# Nanobody mutations against a Persicobacter DUF1573 protein

The target is a DUF1573 domain-containing protein from Persicobacter.

Target sequence: MKSAWIIFWMLVFSSAVFAQQHPIVKWENEVVDFGEITEGEEIEVAFAVVNEGGEPLIISKVMSTCGCTIPEWPHDPIYSGEKSKIVVKFNSTGKVGRQNKLIRVVCNVVEGYKVLRLSGQVVPKEMEN

Starting nanobody, numbered sequentially along the chain: ELQLVESGGGLVQAGGSLTVSCAASGRTISTYDMAWSRQAPGKERELVAGINTQRVIRYADTVKGRFTISRDNAKNTLYLQMNSLKPEDTAMYYCAARGGGGIFKLSSYDYWGQGTQVTVSG

A model of the two together, with the target as the first chain:
């Protein structure tokens, strides 16, 4: 009788612990289309994030495949319910055409990372002759 | 109907900082592109910073690196953090909103606030 109750309490406790092992990352927008810009223009995009999970969100690295700069990303843990942002700058000089930029956010989620996308069109600057 | 009310203007010394706010009512700003513009005495109104619904941001060259635009859709408020202020930044600052489309064109904005005065003394 006592042994069955001890096992029941242990099982209940273990279930609660497992429910809180990873952060739950919520992005406001994972994919952003900056539309159409003229070559030479610079834009900035703020990817807003909130941790809806019980575990702190820890971002260890933020990388871009496009050579974009990332002037701002959170280096401290993002606790449950807290909001933060990753800021990406894109300078369009020398980059006429369709753009599809990936930002890899290395963090303590099950997948080991999250991917953000910035896309749009860069049109040529008109030449003055 | 979307209504915009600016606040937080005032007198500040050159090199100082100031945050102006734009409180929206009547509609949520979540579906609006938002901007700050300014008009100095005797000059035409100019766009200072814009932020669309997906947080794509553009700044006028004259404020780049000194000003930061942000939006808090849950509080229905637009912000402009102004750092390293110069006497040339003295102007009436206006909040503006549009329902989509174009990006950094003054004529694209349909809703305007009454403005808040920012004065930078040297």
């Amino acid at each position: 009788m006592k042994s069955a109750w001890i096992i029941f309490w242990m099982l209940v406790f273990s279930s609660a612990v497992f429910a809180q092992q990873h952060p739950i990352v919520k992005w406001e927008n994972e994919v952003v289309d900056f539309g159409e810009i003229t070559e030479g223009e610079e834009i900035e995009v703020a990817f807003a994030v909130v941790n809806e999970g019980g575990e702190p969100l820890i971002i260890s690295k933020v990388m871009s495949t496009c050579g974009c700069t990332i002037p701002e990303w959170p280096h401290d843990p993002i606790y449950s319910g807290e909001k933060s942002k990753i800021v990406v700058k894109f300078n369009s000089t020398g980059k006429v055409g369709r753009q599809n930029k990936l930002i890899r956010v290395v963090c303590n989620v099950v997948e080991g990372y999250k991917v953000l996308r910035l896309s749009g069109q860069v049109v040529p600057k008109e030449m003055e002759n | 109907e979307l209504q915009l009310v600016e606040s937080g203007g005032g007198l500040v010394q050159a090199g100082g900082s100031l945050t102006v706010s734009c409180a929206a009512s009547g509609r949520t700003i979540s579906t609006y592109d938002m901007a700050w513009s300014r008009q100095a005495p005797g000059k035409e109104r100019e766009l200072v910073a814009g932020i669309n619904t997906q947080r794509v941001i553009r700044y006028a060259d004259t404020v780049k690196g000194r000003f930061t635009i942000s939006r808090d859709n849950a509080k229905n408020t637009l912000y402009l953090q102004m750092n390293s202020l110069k006497p040339e930044d003295t102007a009436m600052y206006y909040c503006a909103a549009r329902g989509g489309g174009g990006i950094f064109k003054l004529s694209s904005y349909d809703y305007w606030g009454q403005g808040t005065q920012v004065t930078v003394s040297g």

Every structure here is computed, and every binding outcome is inferred from those models rather than measured.

## CDR2 and CDR3 along the target's strands

Can the Y59P/I103S variant out-bind the starting design in the predictions? Yes, it can, and both mutations are carried forward. In the binder's CDR2, Y59 grazes target E44, while proline grazes target E42. In CDR3, I103 has no lasting contact, while serine brushes target E36.

The larger changes lie elsewhere. Binder N52 gains a hydrogen bond to the target's D33 backbone and binder F104 settles against target I37, although binder R55 loses its packing against target E28 and A46 and its backbone hydrogen bond with A46. The loops may be seating differently, but neither mutation can be credited alone.

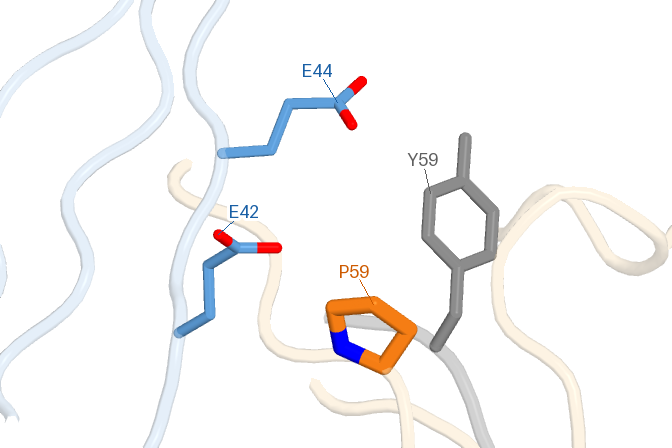
Y59P beside target E42 and E44, with the old side chain gray, the new one orange and target residues blue. Only one of the repeated predictions is pictured each time, with dashes for its possible hydrogen bonds; the discussion ignores those that don't recur across predictions.

Relative to the best design so far, is Q54N/R55G predicted to bind more tightly or more loosely? Far more loosely. In CDR2, Q54 rests against target V32 and hydrogen-bonds to the target's D33 backbone, while R55 forms a salt bridge with target E28. The variant cannot be placed reliably on the target. Shortening one side chain and removing the other plausibly sacrifices both attachments.

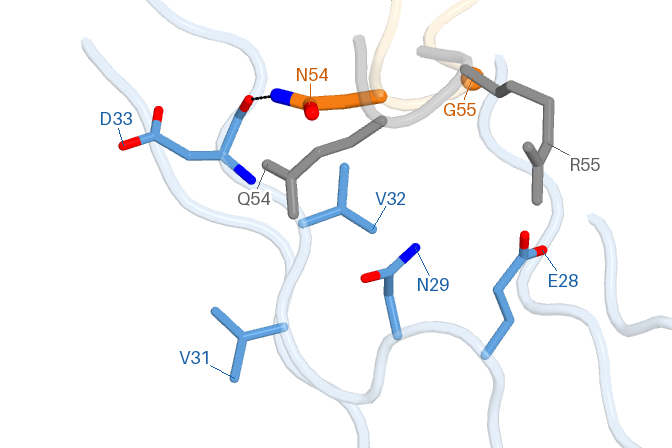
Q54N/R55G with target E28, N29, V31, V32 and D33.

Would R55Q/K105S be expected to disrupt binding? Yes, severely. Binder R55 pairs with target E28, and K105 in CDR3 pairs with target E126. Neutral glutamine and serine cannot form these salt bridges, and no convincing bound arrangement emerges. Losing positive charge beside an acidic surface is a likely cause, though each mutation's share is unknown.

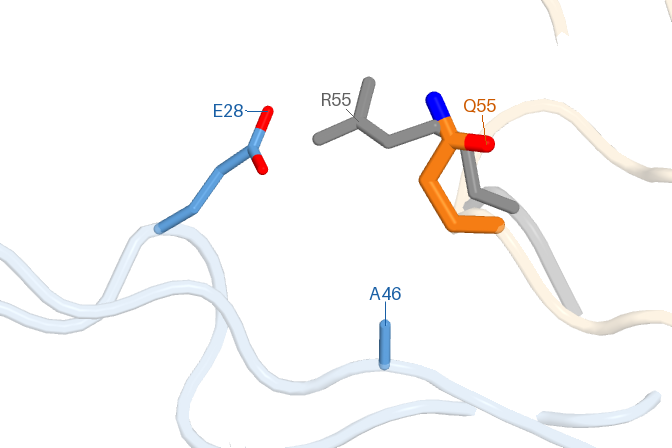
R55Q with target E28 and A46.

Can N52M beat the best design so far in modelled binding? No, it falls short. The CDR2 asparagine hydrogen-bonds to the backbone of target D33, whereas methionine leans against target F34. Binder R55 also regains its backbone bond with target A46. These gains apparently do not make up for losing a small polar group matched to the target's backbone.

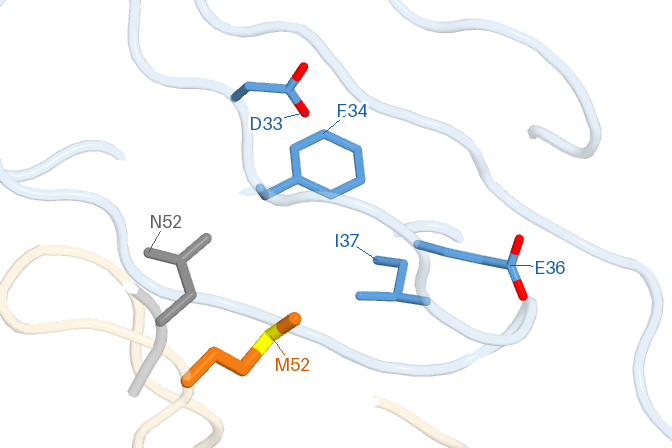
N52M with target D33, F34, E36 and I37.

Is S103G a tighter or a looser binder in the predictions? Neither; its computed affinity about matches that of the best design so far, and serine stays. Both residues only skim target E36, which suggests that the serine hydroxyl contributes little at this CDR3 position.

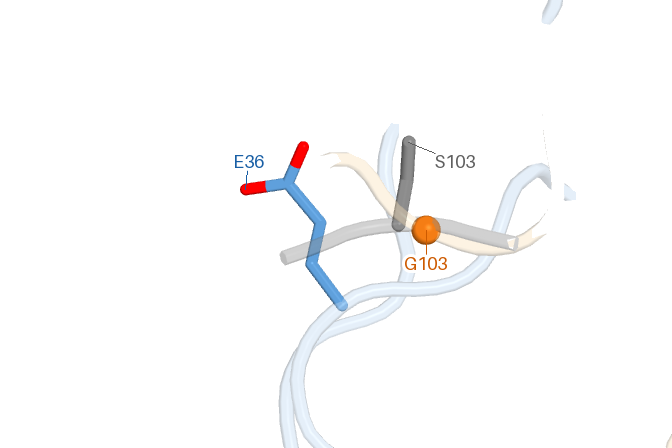
S103G with target E36.

Would F104L disrupt predicted binding? Yes, and by a large margin. F104 in CDR3 lies against target I37, and with leucine there the nanobody has no dependable placement. Since leucine is also hydrophobic, the site seems to require the particular size and shape of phenylalanine.

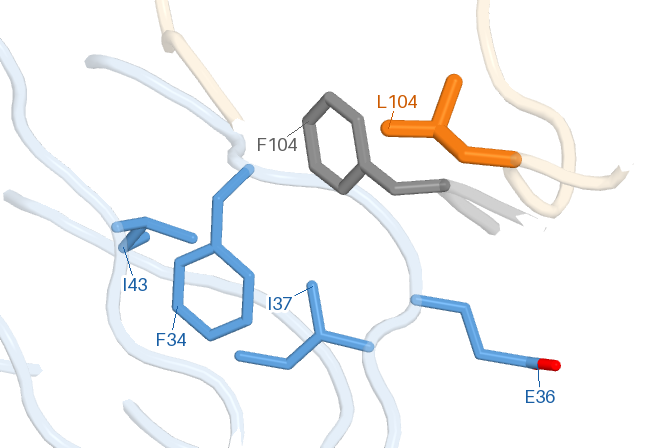
F104L with target F34, E36, I37 and I43.

## The target surface from V31 to E44

Can R58L out-bind the best design so far in the model? Yes, it can, and the mutation is kept. The CDR2 arginine packs against target E41 and I43 and forms a salt bridge with E41. Leucine gives up the bridge but retains both packing contacts, and binder G102 gains a backbone hydrogen bond with target E36. A compact nonpolar side chain may suit the surface around target I43 well enough to outweigh the charge pair.

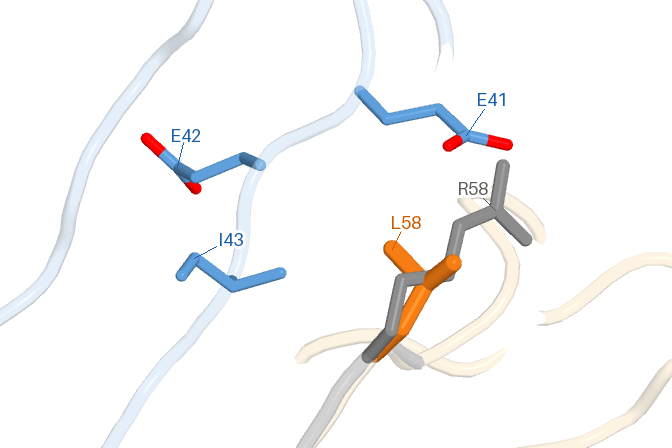
R58L with target E41, E42 and I43.

Compared with the best design so far, is Q54K expected to be tighter or looser? Much looser. Binder Q54 now hydrogen-bonds to the backbone of both target V31 and D33 while resting on V32 between them. The lysine variant yields no trustworthy complex. Glutamine's amide can both donate and accept hydrogen bonds, whereas lysine's tip only donates, so it probably cannot reproduce that fit despite the acidic surroundings.

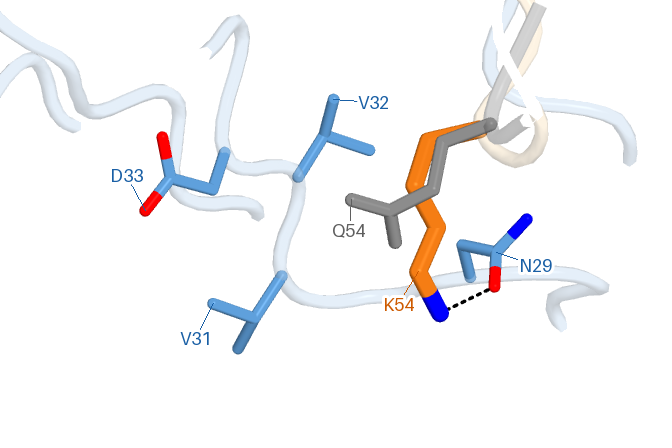
Q54K with target N29, V31, V32 and D33.

Would I57L disrupt binding in the model? Yes, predicted binding weakens. Both CDR2 residues pair backbone to backbone with target E44 and pack against it. Elsewhere, binder S103 gains packing against target E36, but binder Q54 loses its bond to target V31. The contacts at position 57 do not explain the result; perhaps isoleucine, branched close to the backbone, better holds the strand shape that positions Q54.

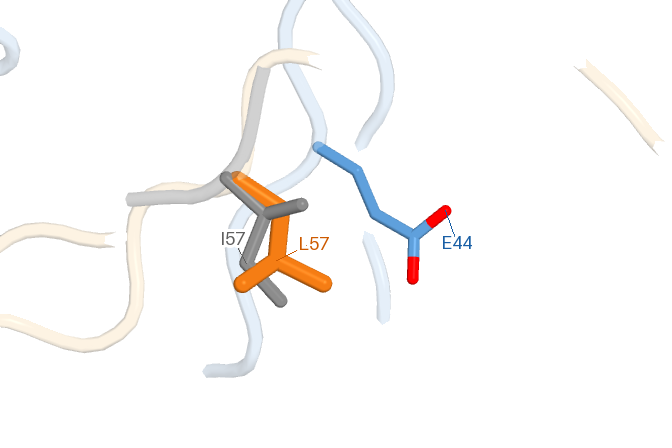
I57L with target E44.

Can G101R surpass the best design so far in computed binding? Yes, it can, and it is carried forward. The CDR3 glycine makes no persistent contact, while arginine lies along target D33 and G35 and forms a salt bridge with D33. Binder I57 loses its packing against target E44, and binder G102 its backbone bond with target E36. Reaching an acidic residue with a long, positive side chain appears to be worth those losses.

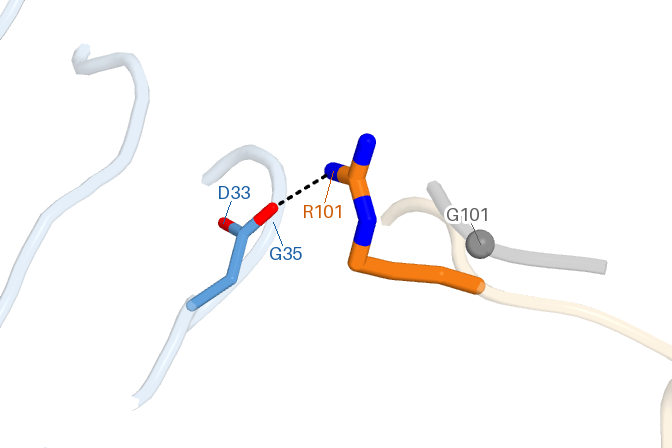
G101R with target D33 and G35.

## The hydrophobic patch around target F34, I37 and I43

Is Q54M/V56K modelled as a tighter or a looser binder than the best design so far? Far looser, and its position on the target is uncertain. Methionine cannot make binder Q54's hydrogen bonds to target V31 and D33. Lysine puts a charge where binder V56 nestles among target F34, I43 and V45, all nonpolar. Either mutation could account for the loss.

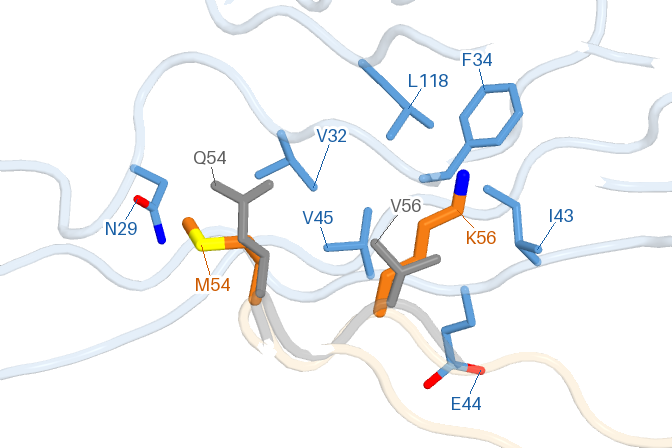
Q54M/V56K laid onto the earlier design's pose, with target N29, V32, F34, I43, E44, V45 and L118.

Would L58F/F104Y be predicted to disrupt binding? Yes, badly. Binder F58 still meets target E41 and I43, and binder Y104 keeps the contact with target I37 while adding a hydrogen bond to the target's F34 backbone. However, binder R101 stops packing against target D33 and G35. Extra bulk at either site may shift the loops, so an added hydrogen bond is no guarantee of improvement.

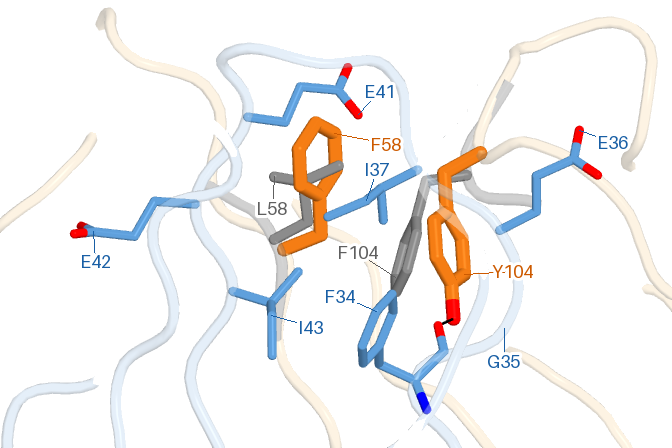
L58F/F104Y with target F34 through I37 and E41 through I43.

Can G102Q/F104I out-bind the best design so far in the predictions? No, it falls far short. In CDR3, G102 lightly touches target G35 and E36, and F104 sits against target I37. Neither replacement holds a contact, and binder R101 loses its packing against target D33 and G35. The result agrees with F104L in suggesting that the ring matters, although losing glycine's flexibility could also contribute.

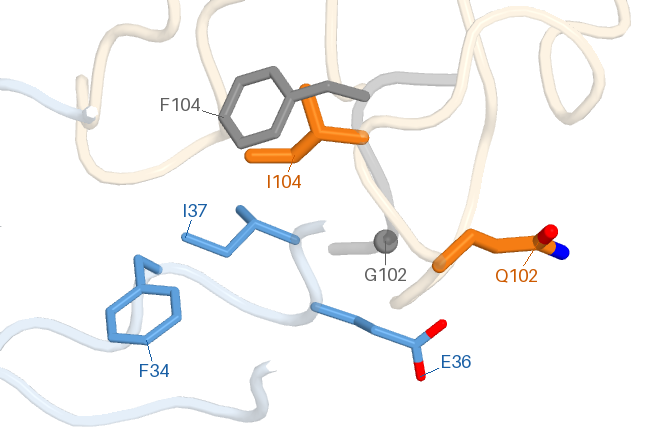
G102Q/F104I with target F34, E36 and I37.

## Backbone hydrogen bonds and charged neighbours

Is Q54N on its own predicted to be tighter or looser than the best design so far? Looser. Asparagine keeps the hydrogen bond to target D33 but loses the bond to target V31 and the packing against V32. Binder N52 also loses its bond to target D33, and binder R101 its packing against target D33 and G35. The same amide on a side chain one carbon shorter seems unable to span this stretch.

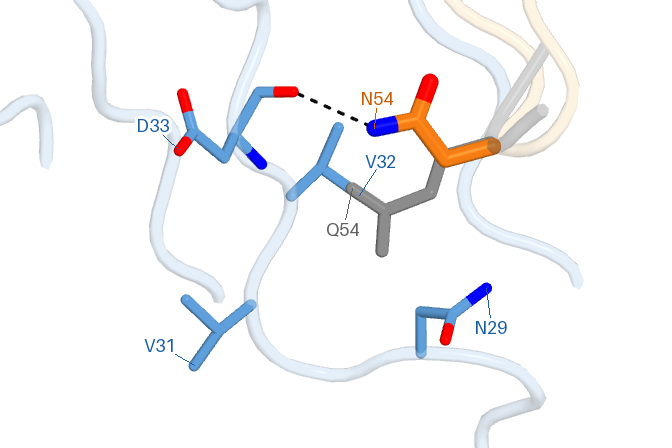
Q54N with target N29, V31, V32 and D33.

Would K105Q disrupt modelled binding? No, it looks essentially undisturbed, and lysine stays. In the best design so far, this CDR3 residue only grazes target T38, as does glutamine. Binder R101 trades its packing against target D33 for a hydrogen bond to that residue's backbone. The charge at binder position 105 appears dispensable in this setting.

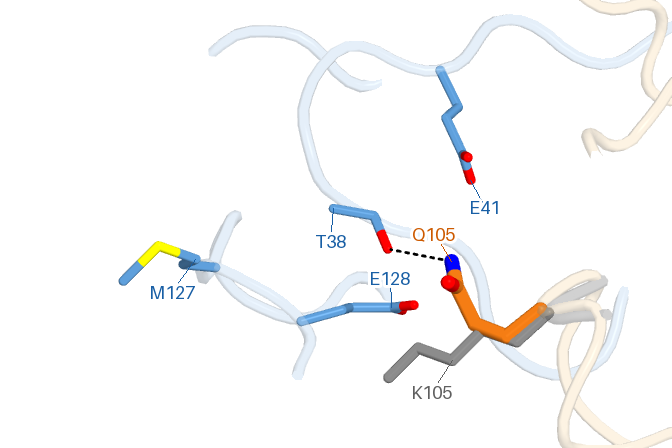
K105Q with target T38, E41, M127 and E128.

Can R55G/L58K be expected to out-bind the best design so far? No, it trails by a wide margin. Glycine loses binder R55's salt bridge with target E28 and merely brushes target E44 and V45. Lysine keeps the packing against target E41 and I43 and adds a salt bridge with E41. Meanwhile, binder Q54 loses its bond to target V31, and binder R101 its packing against target G35. Both mutations may hurt, given that leucine also outperforms arginine at position 58.

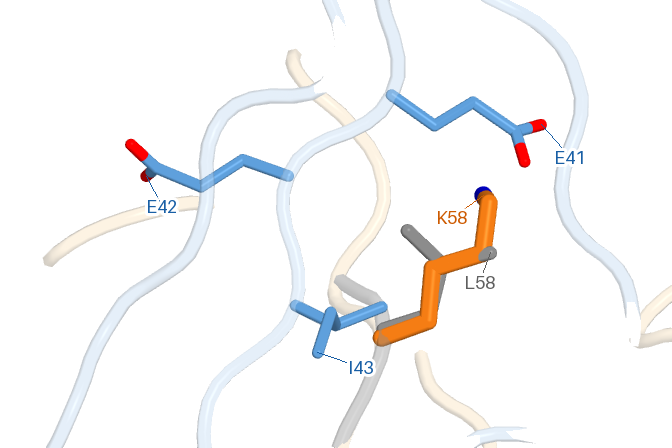
L58K with target E41, E42 and I43.

Relative to the best design so far, is I57N/P59D computed to be tighter or looser? Much looser. Binder N57 retains the backbone pairing with target E44 and adds packing and another hydrogen bond there. Binder D59 loses proline's faint contact with target E42. The salt bridge from the binder's framework K64 to target E42 disappears, as does the packing of binder L58 against target E41 and of binder R101 against target D33. Aspartate may be repelled by the nearby glutamates, or asparagine may support the strand poorly.

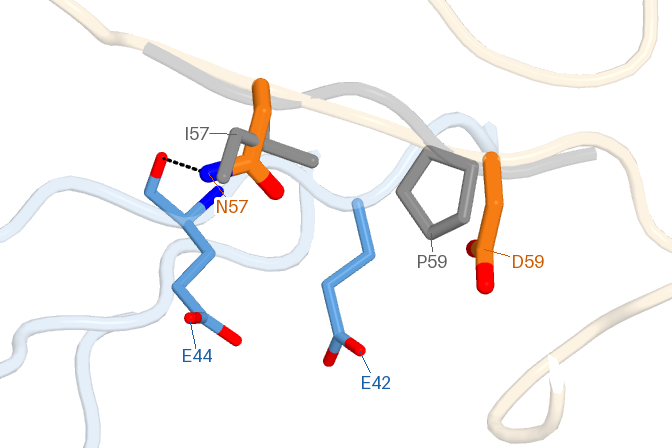
I57N/P59D with target E42 and E44.

## The whole interface

The best design overall carries R58L/Y59P/G101R/I103S. It is predicted to bind far better than the starting design, and its interface is modelled with confidence.

Final sequence: ELQLVESGGGLVQAGGSLTVSCAASGRTISTYDMAWSRQAPGKERELVAGINTQRVILPADTVKGRFTISRDNAKNTLYLQMNSLKPEDTAMYYCAARGGRGSFKLSSYDYWGQGTQVTVSG

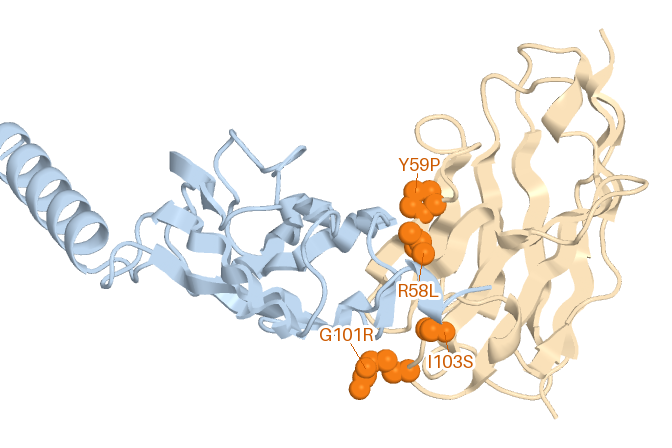
The whole final complex, with the target pale blue, the binder pale orange and the side chains that differ from the start as orange spheres.

The predictions favor a binder whose CDR2 carries most of the interface. They prefer amides at N52 and Q54 to meet the target's backbone, with glutamine's full length at 54. Compact hydrophobic residues follow: V56 against target F34, I43 and V45, I57 paired with the backbone of target E44, and L58 against target E41 and I43. In CDR3, they favor arginine at 101 to reach target D33 and phenylalanine at 104 to cover target I37.

Binder R55 and K64 add salt bridges to target E28 and E42, respectively. The evidence for R55, V56, P59 and G102 comes only from paired mutations, and K64 is untested. Binder position 103 accepts serine or glycine, and 105 accepts lysine or glutamine.

The predictions disfavor replacing N52 or Q54, and even conservative swaps at I57 or F104. Less conclusively, they warn against removing R55, placing a charge at 56, enlarging 58 or putting an acid at 59. Although this target surface is acidic, positive charge helps only in the right place: it improves predicted binding at 101, loses to leucine at 58 and is strongly disfavored at 54.